# Nanobody design against a Collinsella cyclophilin-like protein

The target is a cyclophilin-like domain-containing protein from Collinsella, and the sequence used may cover only one of its domains.

Target sequence: MDTVRITVAMDGCAVAGELNDTLPAHALARLLPLDLTFIGTGIALCAPLPVELPWDDAPIHCGWRDGDINYSVQGRWLAVLCGDEENSGRYGGQCTIGHIEGSLERLGRLTGAHAARIVRASGSAMADEGAQREATA

The starting binder is a 117-residue nanobody (VHH), numbered sequentially along the chain rather than by an antibody scheme.

Starting sequence: EVQLVESGGGLVQPGGSLRLSCAASGGTSSSNIMGWFRQAPGKEREFVAAIIGGFGLTAYADSVKGRFTISADNSKNTAYLQMNSLKPEDTAVYYCAKFKGGNNADWGQGTLVTVSS

Predicted complex (target, then binder):
């Protein structure tokens, strides 16, 4: 499994996450570090991306589990899902590219626009592997 | 380069309603996230509302929840802010924003809303 651990920092807090082994997850990892603006809606934090991610073979689905990190193909934004998973089936056009590790409580309370930064987690075996990959690119 | 043009501001009595429009033209944008901010006299600019295109999810400042409704018409590249039950504290210059990656947004020039007896 070739996964990438990340840190999402906004408004003086930081949460850990892990990107999965999908095509769009790998593409996002190659763009890190990223400065983004997340819009908090109470159930999701959504941030426009500066570029489209490749997703040709990624399953597009409705709904989410809380903690998912999803990419919206038509919207070209990244989402951190924080709530209302039991009613989330009405929202489509997503592929899951990772998950948040730990508590969603602080993220779920953020509303409005928040400046954020996503980076690879440093000092881990996954961070060392990622650095070698970037160096060879 | 995206140009944003706000309209619909004006003078209204407390309890009244206004509908602001923000038309986007020119340039290309990969994002469909739009929002409204406001700046009252002597205060910093503050978030009012945003809409996440695709999902249709919305975000509101606590001070406007239940009174303001943001919507979008993607065929016209236009966002709307319906403001009901207006209060004097809603008096501000209202700015439209279209969010971009990298902590960037395009901004309109603003439209003044005055709520006074």
């Amino acid at each position: 499994m070739d996964t990438v651990r990340i840190t999402v920092a906004m408004d003086g807090c930081a949460v850990a996450g892990e990107l999965n082994d999908t095509l769009p997850a790998h593409a996002l990892a190659r763009l890190l570090p990223l400065d983004l603006t997340f819009i908090g809606t109470g159930i999701a934090l959504c941030a426009p991306l500066p570029v489209e991610l490749p997703w040709d073979d990624a399953p597009i689905h409705c709904g989410w589990r809380d903690g998912d990190i999803n990419y919206s193909v038509q919207g070209r934004w990244l989402a951190v899902l924080c709530g209302d998973e039991e009613n989330s089936g009405r929202y489509g056009g997503q592929c899951t590219i990772g998950h948040i590790e730990g508590s969603l409580e602080r993220l779920g309370r953020l509303t409005g626009a928040h400046a954020a930064r996503i980076v690879r987690a440093s000092g881990s075996a996954m961070a060392d592997e990622g650095a070698q990959r970037e160096a060879t690119a | 380069e995206v140009q944003l043009v706000e309209s619909g501001g004006g003078l209204v009595q407390p309890g009244g309603s206004l509908r602001l429009s923000c038309a986007a033209s020119g340039g290309t944008s990969s994002s469909n996230i739009m929002g409204w901010f406001r700046q009252a006299p002597g205060k910093e600019r503050e978030f009012v509302a945003a809409i996440i295109g695709g999902f249709g999810l919305t975000a509101y400042a606590d001070s406007v929840k239940g009174r303001f409704t943001i919507s979008a018409d993607n065929s016209k590249n236009t966002a709307y802010l319906q403001m009901n039950s207006l209060k004097p504290e809603d008096t501000a210059v209202y700015y439209c924003a279209k969010f971009k990656g990298g902590n960037n947004a395009d901004w309109g020039q603003g439209t003044l809303v005055t709520v006074s007896s």

The site spans several strands and their neighboring loops. In the starting complex, the binder's CDR2 lies against target I39, T41, I43 and C46 and reaches the aromatic residues W64, W77 and Y91. CDR3 meets target D35, T37, I39 and P48, while I33 in CDR1 rests on target C46, P48 and W77.

All structures and binding effects described here are predicted by computer, and none is a laboratory measurement.

## A59N and F99Y

The first candidate combines A59N in CDR2 with F99Y in CDR3 and is predicted to bind far worse than the start. Binder A59 originally rests against target T41, and F99 covers target T37, I39 and P48. Both mutations add bulk and polarity at close contacts, which may be hard to accommodate. The candidate has no reliable placement on the target, so neither can be singled out.

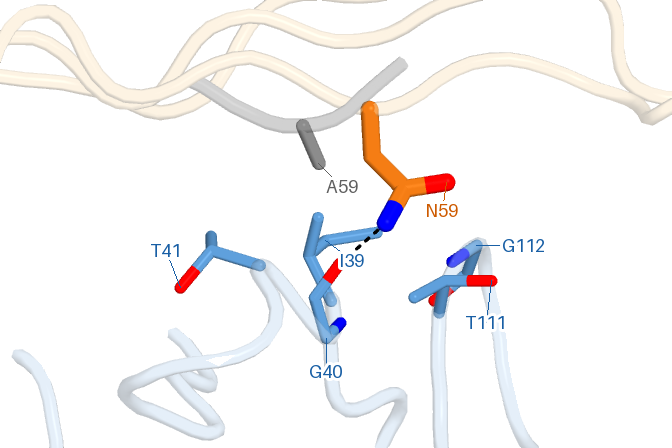
Binder A59N near target I39, T41 and G112, with the old side chain in gray, the new one in orange and target residues in blue. These views use one predicted model apiece and draw its polar contacts as dashes; some don't hold up in repeat predictions, and the text doesn't count them.

## S31A, A50G, I52V and G53Y

With S31A in CDR1 and A50G, I52V and G53Y in CDR2, computed binding goes down sharply. Binder position 31 loses its faint contact with target P48 and G75, and position 50 lets go of I39. V52 keeps target C46 and W77 but no longer reaches I39 or T41. The backbone hydrogen bond from binder G53 to target W77 gives way to a glancing tyrosine contact. Any of these losses could contribute.

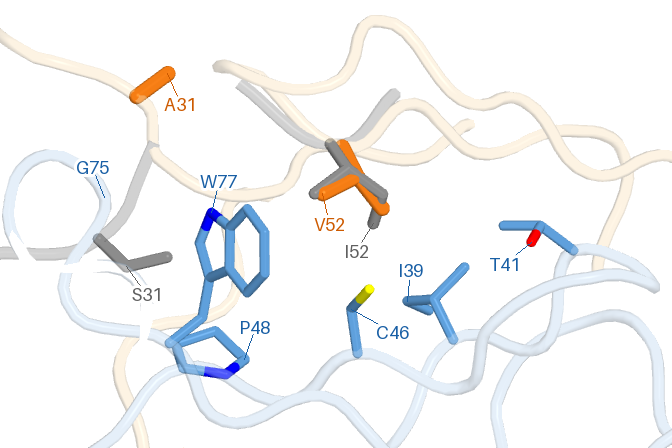
Binder I52V and S31A with target I39, T41, C46, P48, G75 and W77.

## F55Y and F99R

Pairing F55Y with F99R is predicted to be severely damaging. Binder F55 sits among target W64, W77, Y91 and Q94, where tyrosine would need room and a partner for its hydroxyl. F99R puts a charge against the nonpolar target I39 and P48. Either could be costly, but the modelled complex is too uncertain to tell.

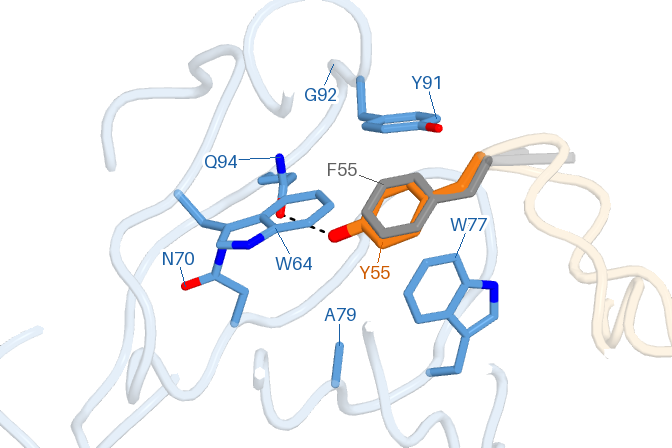
Binder F55Y among target W64, W77, Y91 and Q94.

## G101K

The single CDR3 mutation G101K is expected to give a much weaker binder. Binder G101 only brushes target P48, L49 and P50, and with lysine there is no dependable binding position. Glycine may permit a close approach or a backbone turn that a long, charged residue cannot.

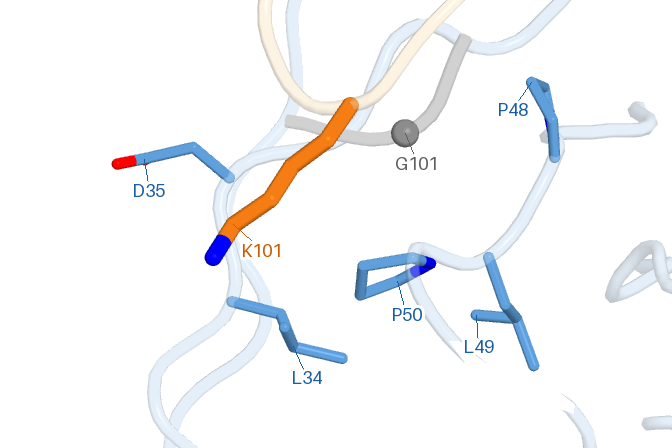
Binder G101K beside target P48, L49 and P50.

## A59D

A59D alone makes computed binding fall steeply. The small methyl group against target T41 becomes a carboxylate, and the nanobody no longer settles convincingly on the site. The likely cost is fitting a larger, charged group into a partly covered space. A59N may have met a similar problem of size and polarity.

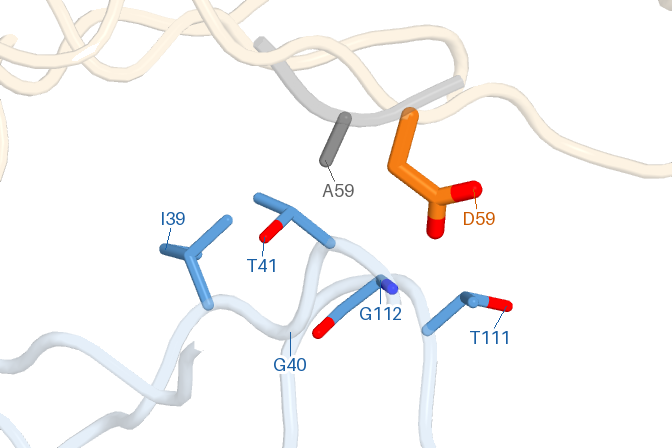
Binder A59D near target I39, G40, T41 and G112.

## A50G

On its own, A50G is predicted to be tolerated, with essentially no change. Removing the binder's methyl group ends its contact with target I39, which therefore seems to contribute little. The mutation is not kept, and the start remains the best design so far.

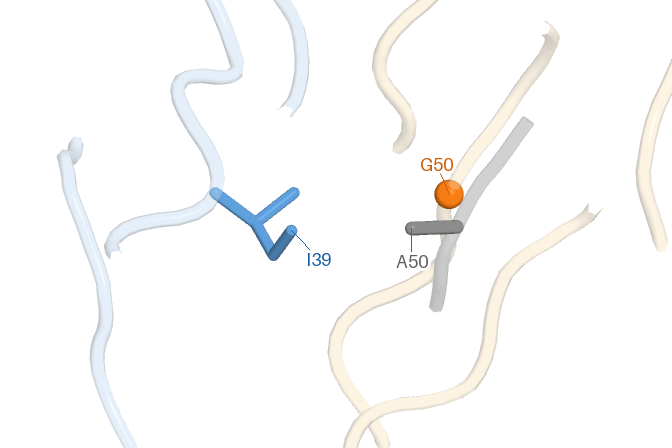
Binder A50G opposite target I39.

## A105Y

The CDR3 mutation A105Y is predicted to be advantageous. Binder A105 has no lasting contact with the target, whereas the longer tyrosine hydrogen-bonds to target T37. In CDR1, S31 also settles against target P48 and N32 against G75. The gain may come from both the new bond and a small adjustment of the whole interface. This candidate becomes the best design so far.

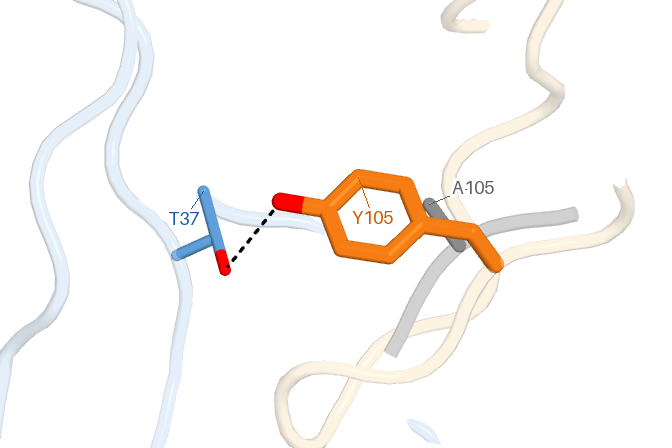
Binder A105Y with target T37.

## G102N

Adding G102N to the A105Y design leaves computed binding about level. Binder G102 skims target D35, L36, P48 and P50, while N102 forms a backbone-to-backbone hydrogen bond with D35 and leans on P50. Elsewhere, binder I33 gains contact with target C46, and the G53 backbone bonds to W77. The contacts do not explain why this brings no net benefit, and the mutation is set aside.

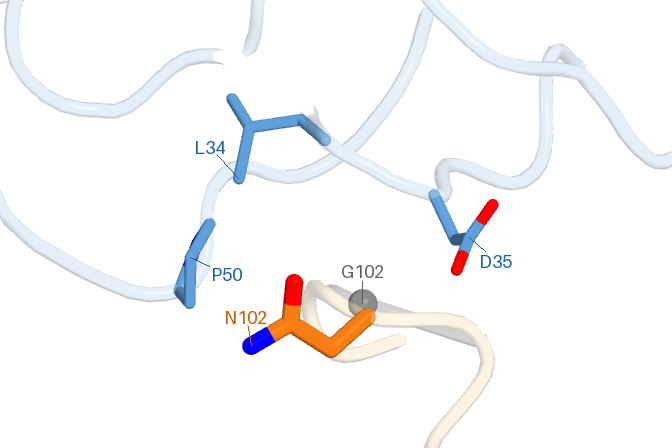
Binder G102N beside target L34, D35 and P50.

## A50K, L57D, A59H and G102I

A candidate carrying A50K, L57D, A59H and G102I is predicted to bind far worse than the A105Y design, and its placement is unreliable. A50K brings a charge toward target I39, and L57D replaces a leucine that lies against target T41, I43 and Y91 with an acid. The other two mutations enlarge small residues that only graze the target. Charge on nonpolar surface and crowding are both plausible causes.

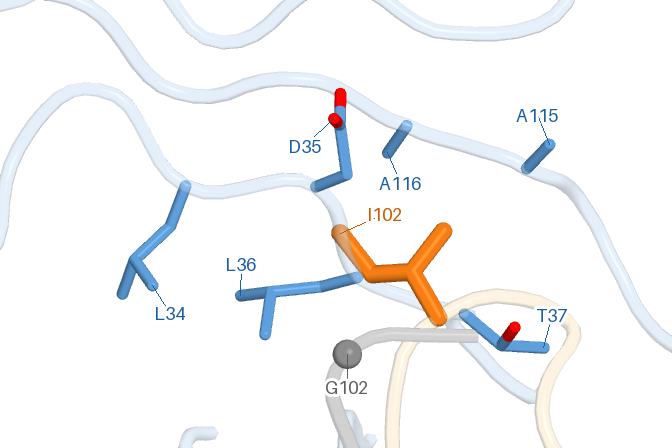
Binder G102I laid onto the earlier design's pose, near target L34, D35, L36 and T37.

## S31G, A59W, F99Y and G102R

Together, S31G, A59W, F99Y and G102R send computed binding far down. S31G removes a side chain that meets target P48, and F99Y adds a hydroxyl to the ring covering I39 and P48. A59W and G102R put very large residues where small ones lie near target T41 and D35, respectively. No trustworthy complex emerges to separate these effects, though the result fits the earlier losses with larger residues at binder position 59.

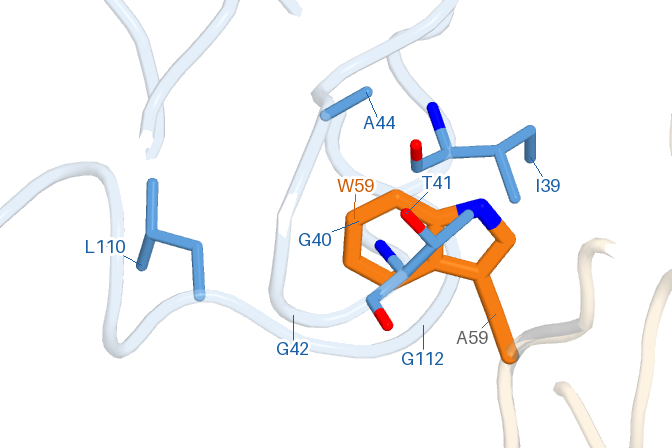
Binder A59W laid onto the earlier design's pose, near target I39, G40, T41 and G112.

## I33K, I52L, F55I and G102Q

The combination of I33K, I52L, F55I and G102Q is expected to be a much weaker binder. Binder I33, I52 and F55 all touch target W77, so this candidate gives that residue a charged neighbor, a differently branched one and a nonaromatic one at once. G102Q adds bulk near target D35. Disruption around W77 is a reasonable guess, but there is no well-defined pose to confirm it.

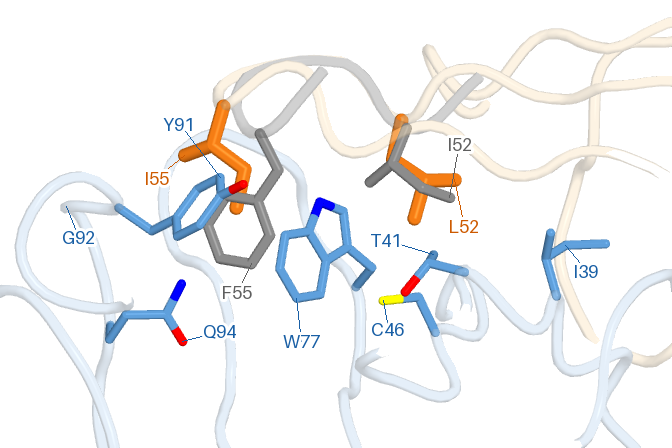
Binder F55I and I52L with target I39, C46, W77, Y91 and Q94.

## A50G and F99S

A50G with F99S is predicted to be heavily damaging. Binder S99 still meets target P48, but neither it nor G50 holds on to I39. Binder S31 and N32 lose their contacts with target P48, G75 and W77, although I33 gains C46. Since A50G alone is neutral in the starting design, loss of the phenylalanine is the likelier cause, perhaps compounded by uncovering I39 at both positions.

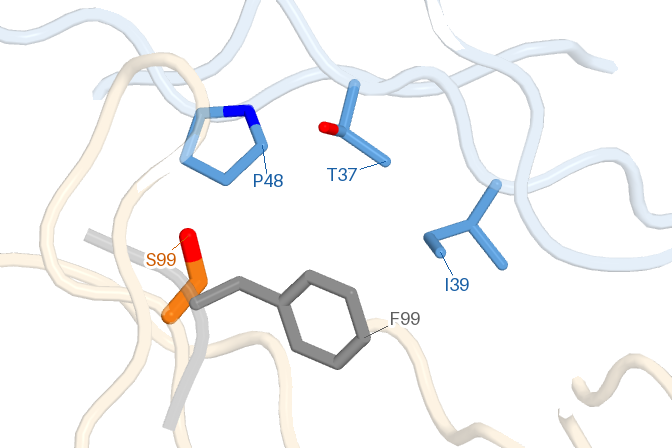
Binder F99S facing target T37, I39 and P48.

## I52V, G54L, G102N and N104G

With I52V, G54L, G102N and N104G added to the A105Y design, computed binding goes up. Binder L54 reaches target Q74, where glycine made no steady contact. N102 again pairs its backbone with target D35 and touches P50, and neighboring N103 gains a hydrogen bond to the L36 backbone. V52 keeps target C46 and W77 while giving up I39 and T41. Binder position 104 stays clear of the target before and after.

In CDR1, I33 gains target C46, while S31 and N32 lose their contacts. No single mutation can take the credit, but I52V is evidently compatible with a good prediction, which points to S31A, G53Y or the combination as the problem in the second candidate. All four mutations carry forward in the best design so far.

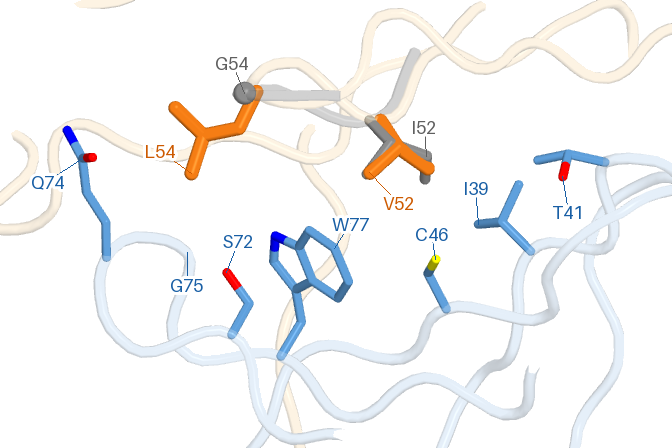
Binder I52V and G54L with target I39, T41, C46, Q74 and W77.

## F55M

This design is predicted to bind worse when F55M is introduced. Binder F55 here contacts target W77, Y91 and Q94. Methionine retains W77 and Y91 and touches W64, but loses Q94, while binder A59 moves against target T41. A flexible chain probably fills this aromatic pocket less well than a rigid, flat ring. Phenylalanine stays.

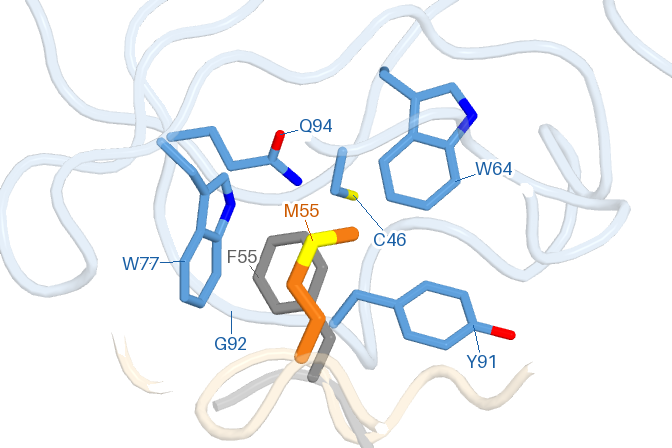
Binder F55M among target W64, W77, Y91 and Q94.

## S29F and F55W

S29F with F55W is expected to be a stronger binder than the best design so far. Binder W55 keeps target W77, Y91 and Q94, extends to C46, W64, A79 and L81, and hydrogen-bonds to the G92 backbone. The indole appears to fill more of the pocket while supplying an NH donor that phenylalanine lacks. In CDR1, S29 only grazes target Q74, and F29 makes no steady contact. F55W is thus the likelier source of the gain, although it is not tested alone. Both mutations are kept.

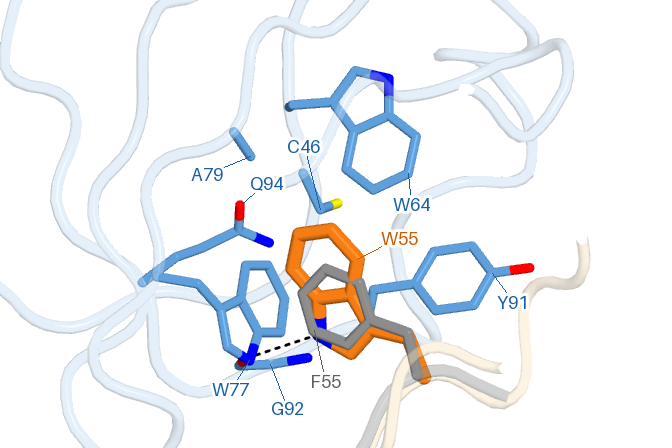
Binder F55W among target C46, W64, W77, A79, Y91, G92 and Q94.

## The final design

The best design overall carries S29F, I52V, G54L, F55W, G102N, N104G and A105Y. It is predicted to bind far better than the start, with a confidently modelled interface.

Final sequence: EVQLVESGGGLVQPGGSLRLSCAASGGTFSSNIMGWFRQAPGKEREFVAAIVGLWGLTAYADSVKGRFTISADNSKNTAYLQMNSLKPEDTAVYYCAKFKGNNGYDWGQGTLVTVSS

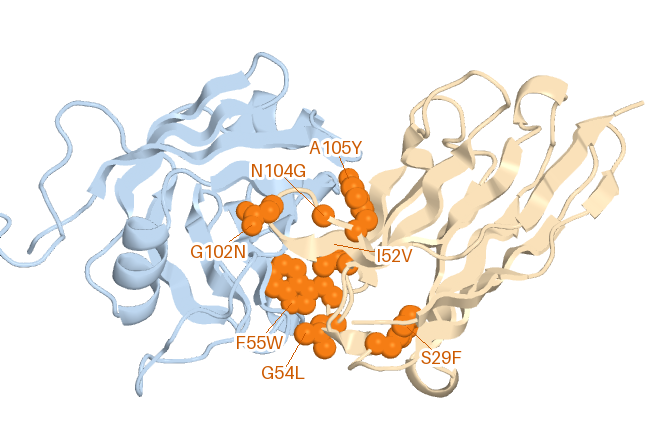
The final complex, with the target in pale blue, the binder in pale orange and side chains that differ from the start as orange spheres.

## What this target wants from a binder

The predictions favor a large aromatic residue at binder position 55, ideally tryptophan, in the pocket lined by target W64, W77, Y91 and Q94. Around it they favor aliphatic side chains: I33 and V52 against target C46 and W77, L54 against Q74, and L57 against T41, I43 and Y91. Phenylalanine at binder position 99 covers target I39 and P48, and every candidate replacing it fares much worse, though always alongside other mutations.

Polar contacts are favored along the target strand from D35 to T37, where binder N102 and N103 form hydrogen bonds. Tyrosine at binder position 105 is also predicted to help, although its bond to target T37 is not among the final design's main contacts.

The predictions favor leaving binder A59 and G101 small, since aspartate and lysine, respectively, are each enough to cause a large computed loss. They also argue against methionine at position 55 and, less directly, against placing charges on the nonpolar surface around target I39, P48 and W77.